Client: The target is a DUF4351 domain-containing protein from Clostridium, or possibly one domain of it: MTDLGKSLIQEGIEKGKAEGIEEGKAELLIKQLMKKFKKVPNEYKEKIKTLPKETIELIAIDIFELNSVEELERYF

The starting nanobody, numbered sequentially, is: EVQLVESGGGLVQTGDSLRLSCAASGSTSGVKVTAWFRQAPGKQRELVARVRDTGSTKYADFAKVRFTISRDTAKQTVYLQMSSLRPEDTAVYYCAVPLRLGLYWGQGTQVTVSS

The two are predicted to dock like this:
């Protein structure tokens, strides 16, 4: 693969990473919540997938201090 | 209903310090988390820091060293102390609280850091 080809591939990886980061953040958050709380209602999982980026970021940084899955309701 | 009013922004020089305030009023009993976000020109709004009603704080990586979030319970006010300011910190700074209808936002305060 040429050096130009490697550069174009890296540019495509960075673009795809940026577009996937928001979806990946929601999926990662759901996984972390399931690991922490064992049971997360499907309703909450679906709502998390629709939350704005800013809201997902705030929940994610706060996750270790959530005491129950019901605390997520303040974000919906 | 909660109202959030940011203040303390302004024009400062590189290296200066600035303290932003987020005053909450109205029905604040449900407020458990207060956060600062910022939005630089042409950029997406990004989380800076948050403080819980317990006093616990967390910061975005870029803010850990130079910014401090704190809370004055008696005044219903959350502060963002910013030090060693750089031109890249130029942004509108917003406070936000999560309530039952999602994030409730203030109107923002402009911080402009000149070189």
């Amino acid at each position: 693969m040429t050096d130009l080809g490697k550069s174009l591939i890296q540019e495509g990886i960075e673009k795809g990473k940026a577009e996937g980061i928001e979806e990946g953040k929601a999926e990662l958050l759901i996984k972390q919540l399931m690991k922490k709380f064992k049971k997360v209602p499907n309703e909450y999982k679906e709502k998390i997938k629709t939350l704005p980026k800013e809201t997902i970021e705030l929940i994610a940084i706060d996750i270790f201090e959530l005491n129950s899955v019901e605390e997520l309701e303040r974000y919906f | 209903e909660v109202q959030l009013v940011e203040s303390g922004g302004g024009l400062v020089q590189t290296g200066d310090s600035l303290r932003l305030s987020c005053a909450a009023s109205g029905s604040t009993s449900g407020v458990k988390v207060t956060a600062w976000f910022r939005q630089a020109p042409g950029k997406q709004r990004e989380l800076v820091a948050r403080v819980r009603d317990t006093g616990s704080t967390k910061y975005a990586d870029f803010a850990k060293v130079r910014f401090t979030i704190s809370r004055d319970t008696a005044k219903q006010t959350v502060y963002l102390q910013m030090s060693s300011l750089r031109p890249e910190d130029t942004a509108v700074y917003y406070c936000a609280v999560p309530l039952r209808l999602g994030l409730y936002w203030g109107q923002g305060t402009q911080v402009t850091v000149s070189s």

Consultant: All structures and binding changes here are computed predictions, not laboratory measurements.

Client: The first step makes V33I in the binder's CDR1 and P98Y in CDR3. V33 rests on target L58, and P98 on target L58, R74 and Y75. Does this damage the interface?

Consultant: Yes, predicted binding falls sharply. Both new residues reach target Y75, with Y98 hydrogen-bonding to its backbone and touching T55. Neither keeps its contact with L58, so the extra bulk may disturb a close fit. The starting design remains the incumbent, the best so far.

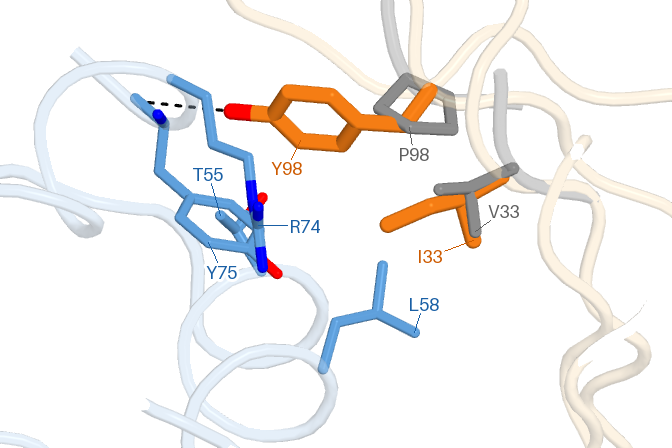
P98Y and V33I by target T55, L58, R74 and Y75, with the old binder overlaid on the new pose, old side chains gray, new ones orange and target residues blue. The close-ups each come from a single predicted structure, whose polar contacts are dashed; the text counts only contacts that most of the models share.

Client: CDR2's Y59 only grazes target I61. If Y59L and P98N are made, does binding suffer?

Consultant: Yes, it is predicted to suffer, so neither is kept. L59 stays peripheral. N98 hydrogen-bonds to target R74 but leaves L58, and binder L99 loses its backbone bond to R74. The new polar contacts may not repay those losses.

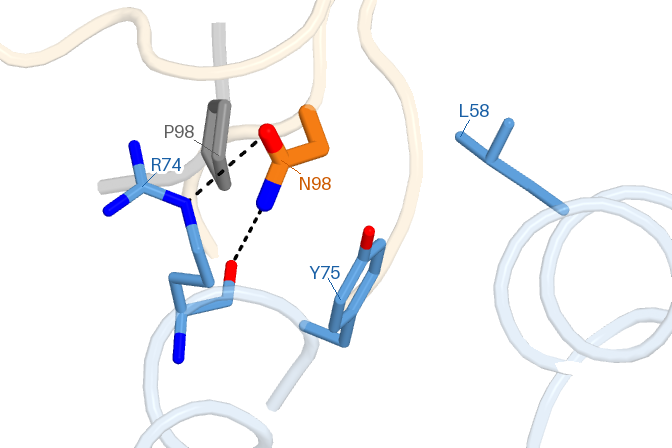
P98N with target L58, R74 and Y75.

Client: Is binding better or worse after P98V alone, at that same site on target L58, R74 and Y75?

Consultant: Much worse, apparently: the prediction finds no reliable placement for the binder. Valine is also small and nonpolar, which suggests that proline's ring shape or its restraint on the backbone matters. P98 stays.

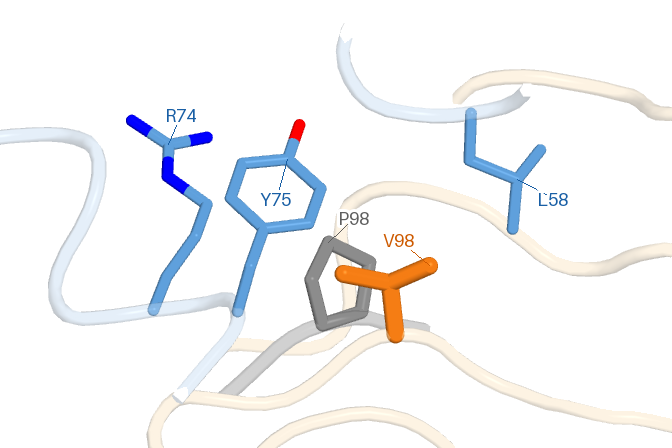
P98V with target L58, R74 and Y75.

Client: In CDR2, K58 lies against target I61, while CDR3's L101 skims target F76. Do K58A and L101M harm the interface?

Consultant: No, they likely benefit binding, and both enter the incumbent. A58 still meets I61, and M101 makes backbone hydrogen bonds with target Y75 and F76. Flexible methionine may let the loop settle against the target's C-terminus, though either mutation could be responsible.

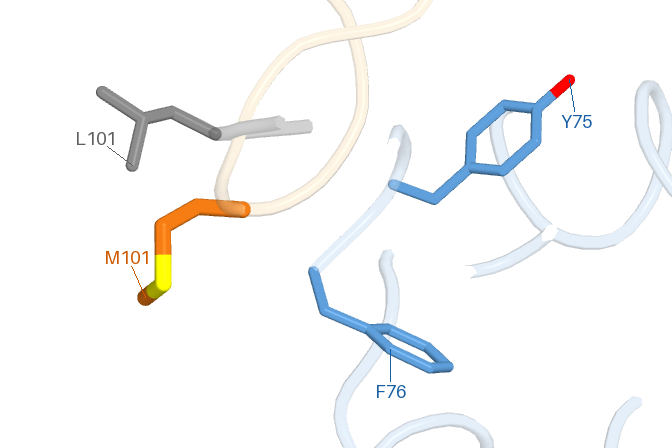
L101M with target Y75 and F76, the old binder overlaid on the new pose.

Client: CDR2's R52 forms salt bridges with target D62 and E71 and also contacts E65. CDR3's G102 has a backbone bond to target Y75. Would R52L with G102P weaken binding?

Consultant: Yes, predicted binding drops steeply, and the incumbent stands. L52 loses the salt bridges, P102 has no lasting contact, and binder L99 loses its backbone bond to target R74. Proline restricts the backbone and lacks an amide hydrogen, so it may distort this stretch.

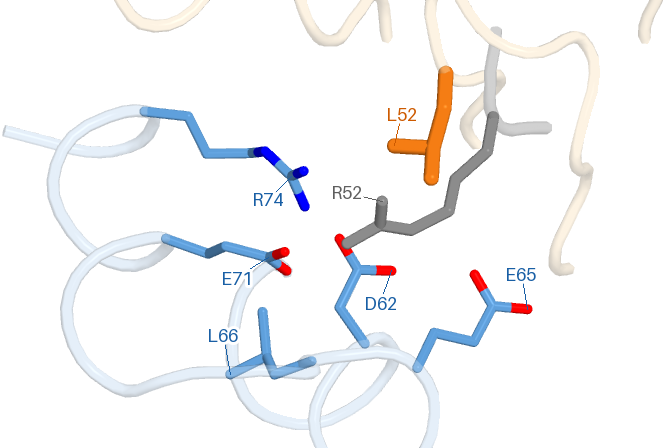
R52L with target D62, E65, L66, E71 and R74.

Client: And is binding better or worse with R52L alone, replacing that same salt-bridging arginine?

Consultant: Better, in the prediction, and R52L is carried forward. That points to G102P as the previous step's problem. L52 packs against target R74, binder V33 shifts onto R74 and Y75, and binder M101 reaches target K47. In the starting design R52 sits near the like-charged R74, so leucine may relieve repulsion while covering that arginine's hydrocarbon stem.

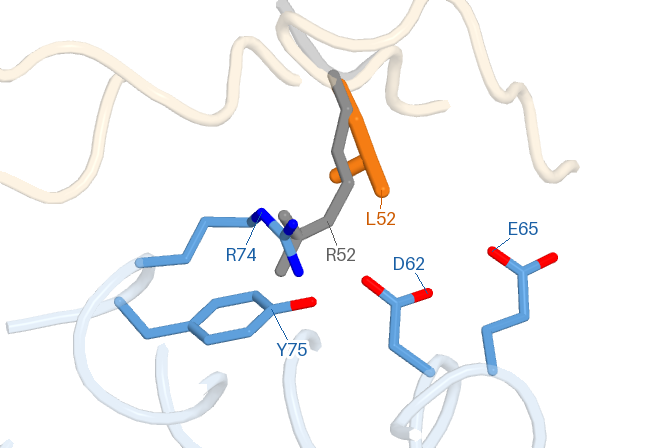
R52L with target D62, E65, R74 and Y75, the old binder overlaid on the new pose.

Client: CDR2's D53 brushes target R74, and P98 now rests on target Y75. Do D53G and P98D damage the interface?

Consultant: Yes, binding likely suffers badly, with no dependable complex predicted, so both are dropped. Losing proline again is a plausible cause, especially with a charge put on a nonpolar surface, but D53G may contribute.

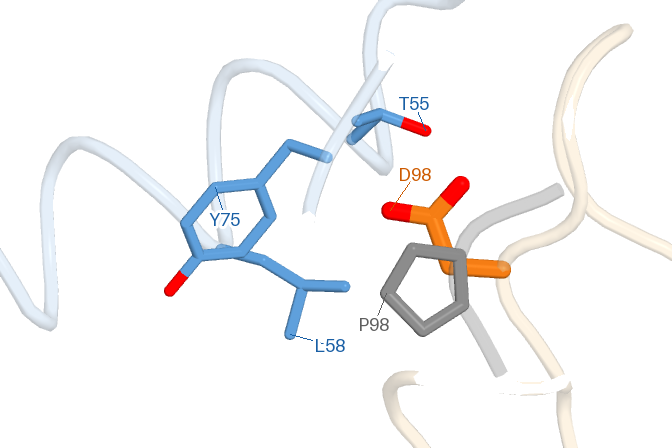
P98D with target T55, L58 and Y75.

Client: CDR3's L99 makes only glancing contact with target F76. If L99Y is made, does binding suffer?

Consultant: Yes, it is expected to, and L99 stays. Tyrosine is just as peripheral, while binder R100 and M101 gain backbone bonds to F76. These contacts don't explain the decline.

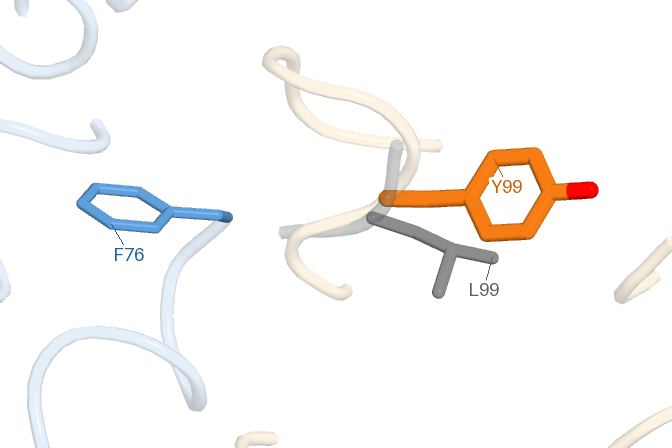
L99Y with target F76.

Client: In CDR2, R50 lies on target L58 and D62 and forms salt bridges with D62 and E65, while L52 leans on target R74. Better or worse after R50K and L52I?

Consultant: Better, as modelled, and both join the incumbent. K50 gives up target E65 but keeps the D62 bridge, packs along L58 and I61, and hydrogen-bonds to Y75 and the L58 backbone. I52 stays on target R74, which binder D53 now packs against too. Lysine's compact tip may suit this site, though the two mutations' effects can't be separated.

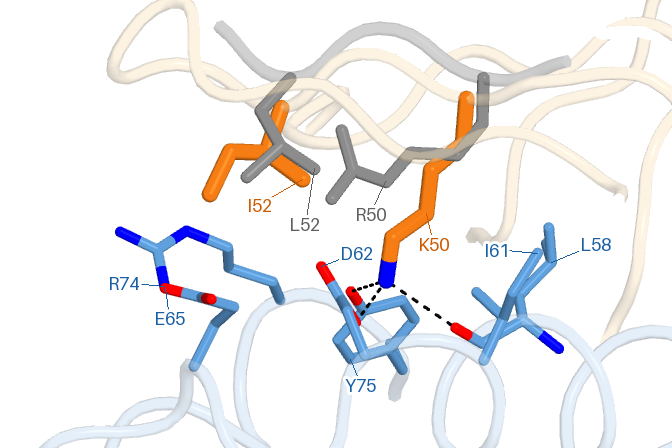
R50K and L52I with target L58, I61, D62, E65, R74 and Y75.

Client: G102 is now only loosely near target P52 and T55. Does G102R hurt the interface?

Consultant: No, binding likely holds, with no gain to carry forward. R102 merely brushes P52, so its side chain probably points into solvent.

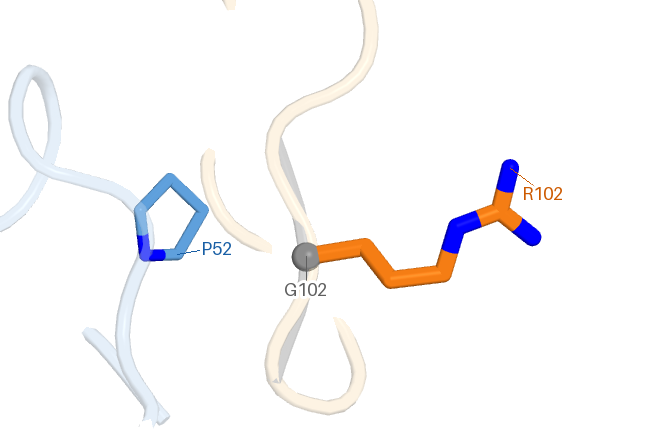
G102R with target P52.

Client: L99 still skims target F76, and CDR3's L103 packs against target P52 and E54. Would binding suffer with L99F and L103I?

Consultant: No, it is predicted to hold steady, and the incumbent is unchanged. F99 stays marginal, and I103 keeps P52 but loses E54. A similar hydrophobic side chain seems adequate at 103.

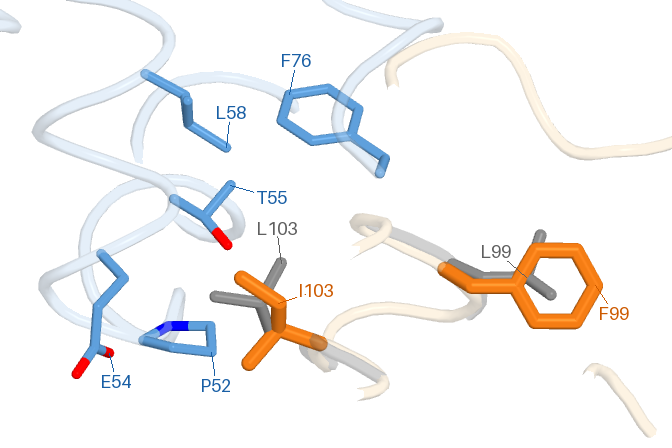
L103I and L99F with target P52, E54, T55, L58 and F76.

Client: CDR3's R100 has a backbone bond to target F76, and G102 grazes target P52 and T55. Is binding better or worse after R100S and G102D?

Consultant: Neither; predicted binding is similar, so they aren't adopted. S100 loses that bond, and D102 stays at the margin. With either charge tolerated at 102, this edge seems fairly indifferent to electrostatics.

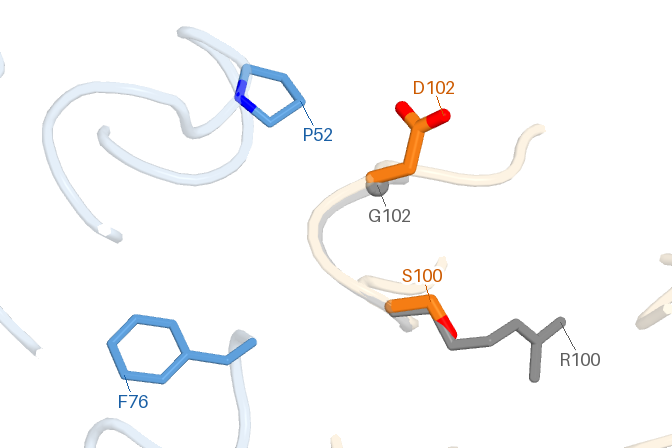
G102D and R100S with target P52 and F76.

Client: CDR1's K32 lies against target R74, and L103 against target P52 and E54. Do K32E and L103K damage the interface?

Consultant: Yes, predicted binding deteriorates greatly, leaving no trustworthy pose, and both are discarded. Each new charge appears to complement a target neighbor, but lost packing may outweigh that. Which mutation matters more is unclear.

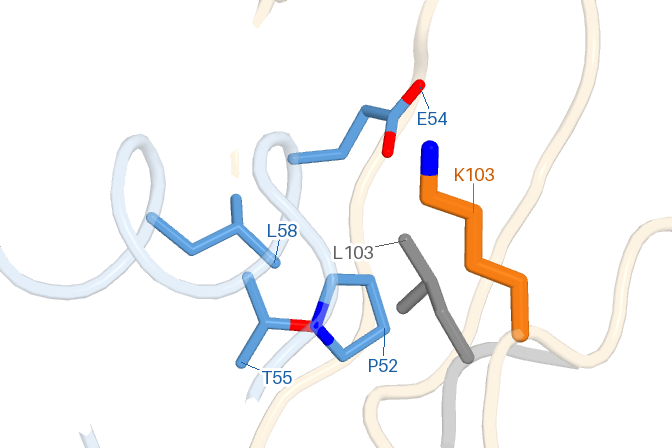
L103K with target P52, E54, T55 and L58, the variant overlaid on the earlier design's pose.

Client: Binder A58 now touches target D62, and L99 remains at the fringe of target F76. If A58E and L99P are made, does binding suffer?

Consultant: Yes, severely: the prediction cannot settle on a bound arrangement, so the incumbent stands. Glutamate may be repelled by target D62 and E65, and a second proline directly after P98 may misshape CDR3.

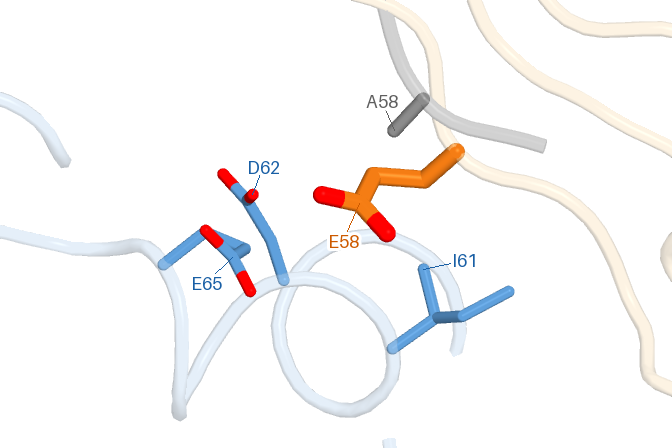
A58E with target I61, D62 and E65.

Client: What about L99F with G102K, where the old residues just brush target F76 and target P52 and T55, respectively? Better or worse?

Consultant: Neither; it should be similar by prediction, and nothing is carried forward. F99 and K102 hardly engage F76 and P52, consistent with both side chains lying outside the main interface.

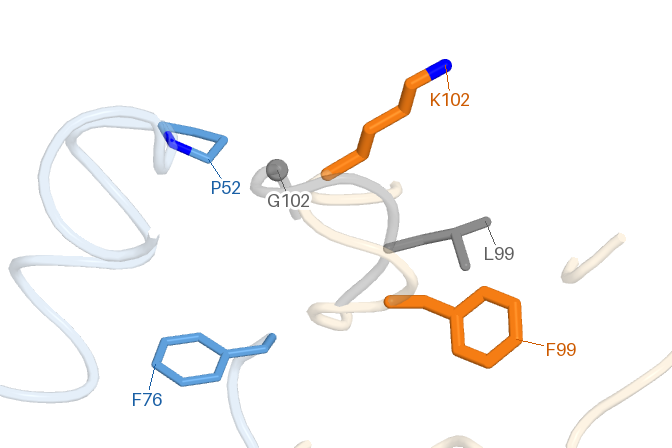
G102K and L99F with target P52 and F76.

Client: Binder M101 nestles against target K47, L51 and F76, with a backbone bond to F76, and L103 covers target P52 and E54. Do M101E and L103H harm the interface?

Consultant: Yes, binding likely suffers greatly, and neither is kept. E101 holds no stable contact, while H103 trades P52 for a hydrogen bond to target T55. Binder P98 also leaves target Y75. Both mutations put polar groups where nonpolar packing seems to be needed.

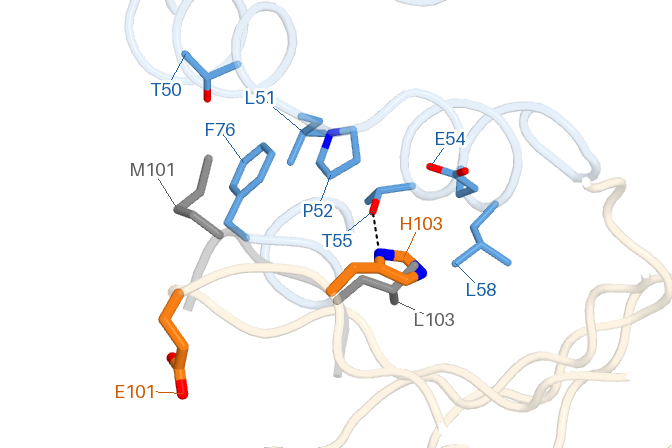
L103H and M101E with target T50, L51, P52, E54, T55, L58 and F76.

Client: CDR1's A35 sits on target L58, and L103 on target P52 and E54. Would A35P with L103D weaken binding?

Consultant: Yes, drastically in the prediction, which yields no convincing complex. Proline could disrupt the strand carrying residue 35, and aspartate would face the like-charged E54. Either might be enough, and both are dropped.

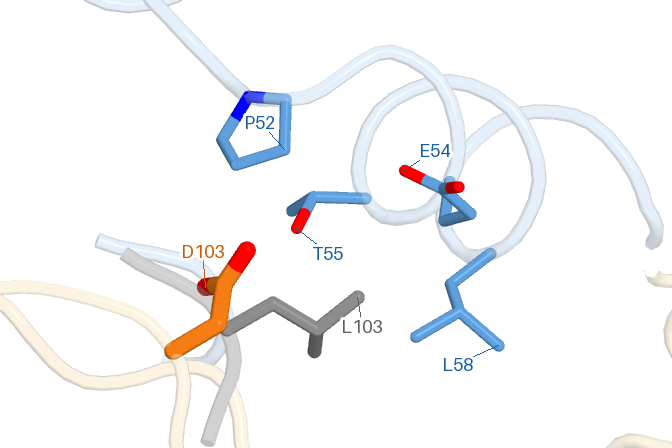
L103D with target P52, E54, T55 and L58, the variant overlaid on the earlier design's pose.

Client: Which design is best overall?

Consultant: The incumbent from the R50K and L52I step. Relative to the start it carries R50K, R52I, K58A and L101M, and it is predicted to bind far better, with a confidently modelled interface: EVQLVESGGGLVQTGDSLRLSCAASGSTSGVKVTAWFRQAPGKQRELVAKVIDTGSTAYADFAKVRFTISRDTAKQTVYLQMSSLRPEDTAVYYCAVPLRMGLYWGQGTQVTVSS

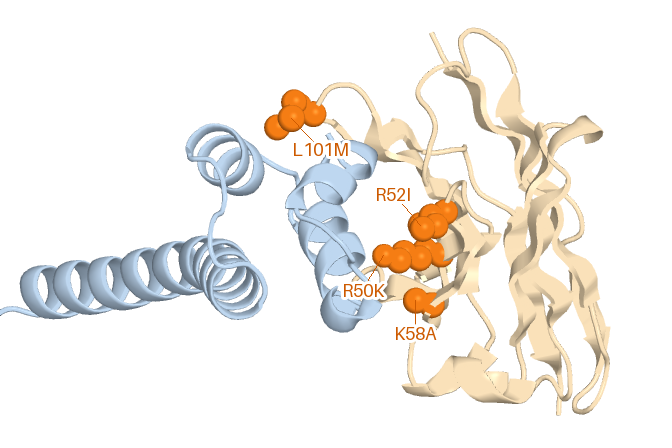
The whole final complex, target pale blue and binder pale orange, with side chains that differ from the start as orange spheres.

Client: What does this target want from a binder?

Consultant: The predictions favor close nonpolar packing around target L58, I61 and Y75, supplied by binder V33, A35, F37, L47 and P98. Keep proline at 98, since every variant replacing it fares worse. Binder K50 adds a salt bridge to target D62 and nearby hydrogen bonds. Beside target R74, an aliphatic residue at 52 is preferred to arginine despite the lost salt bridges, with binder D53 providing the opposite charge.

The favored designs also have alanine at 58, methionine at 101 against target K47, L51 and F76, and leucine or isoleucine at 103 against target P52. Positions 100 and 102 are more forgiving, and 99 accepts phenylalanine, though tyrosine fares worse.

Avoid proline at 102. On the weaker evidence of paired mutations, the predictions also disfavor proline at 35 or 99, glutamate at 32, 58 or 101, and polar or charged residues at 103.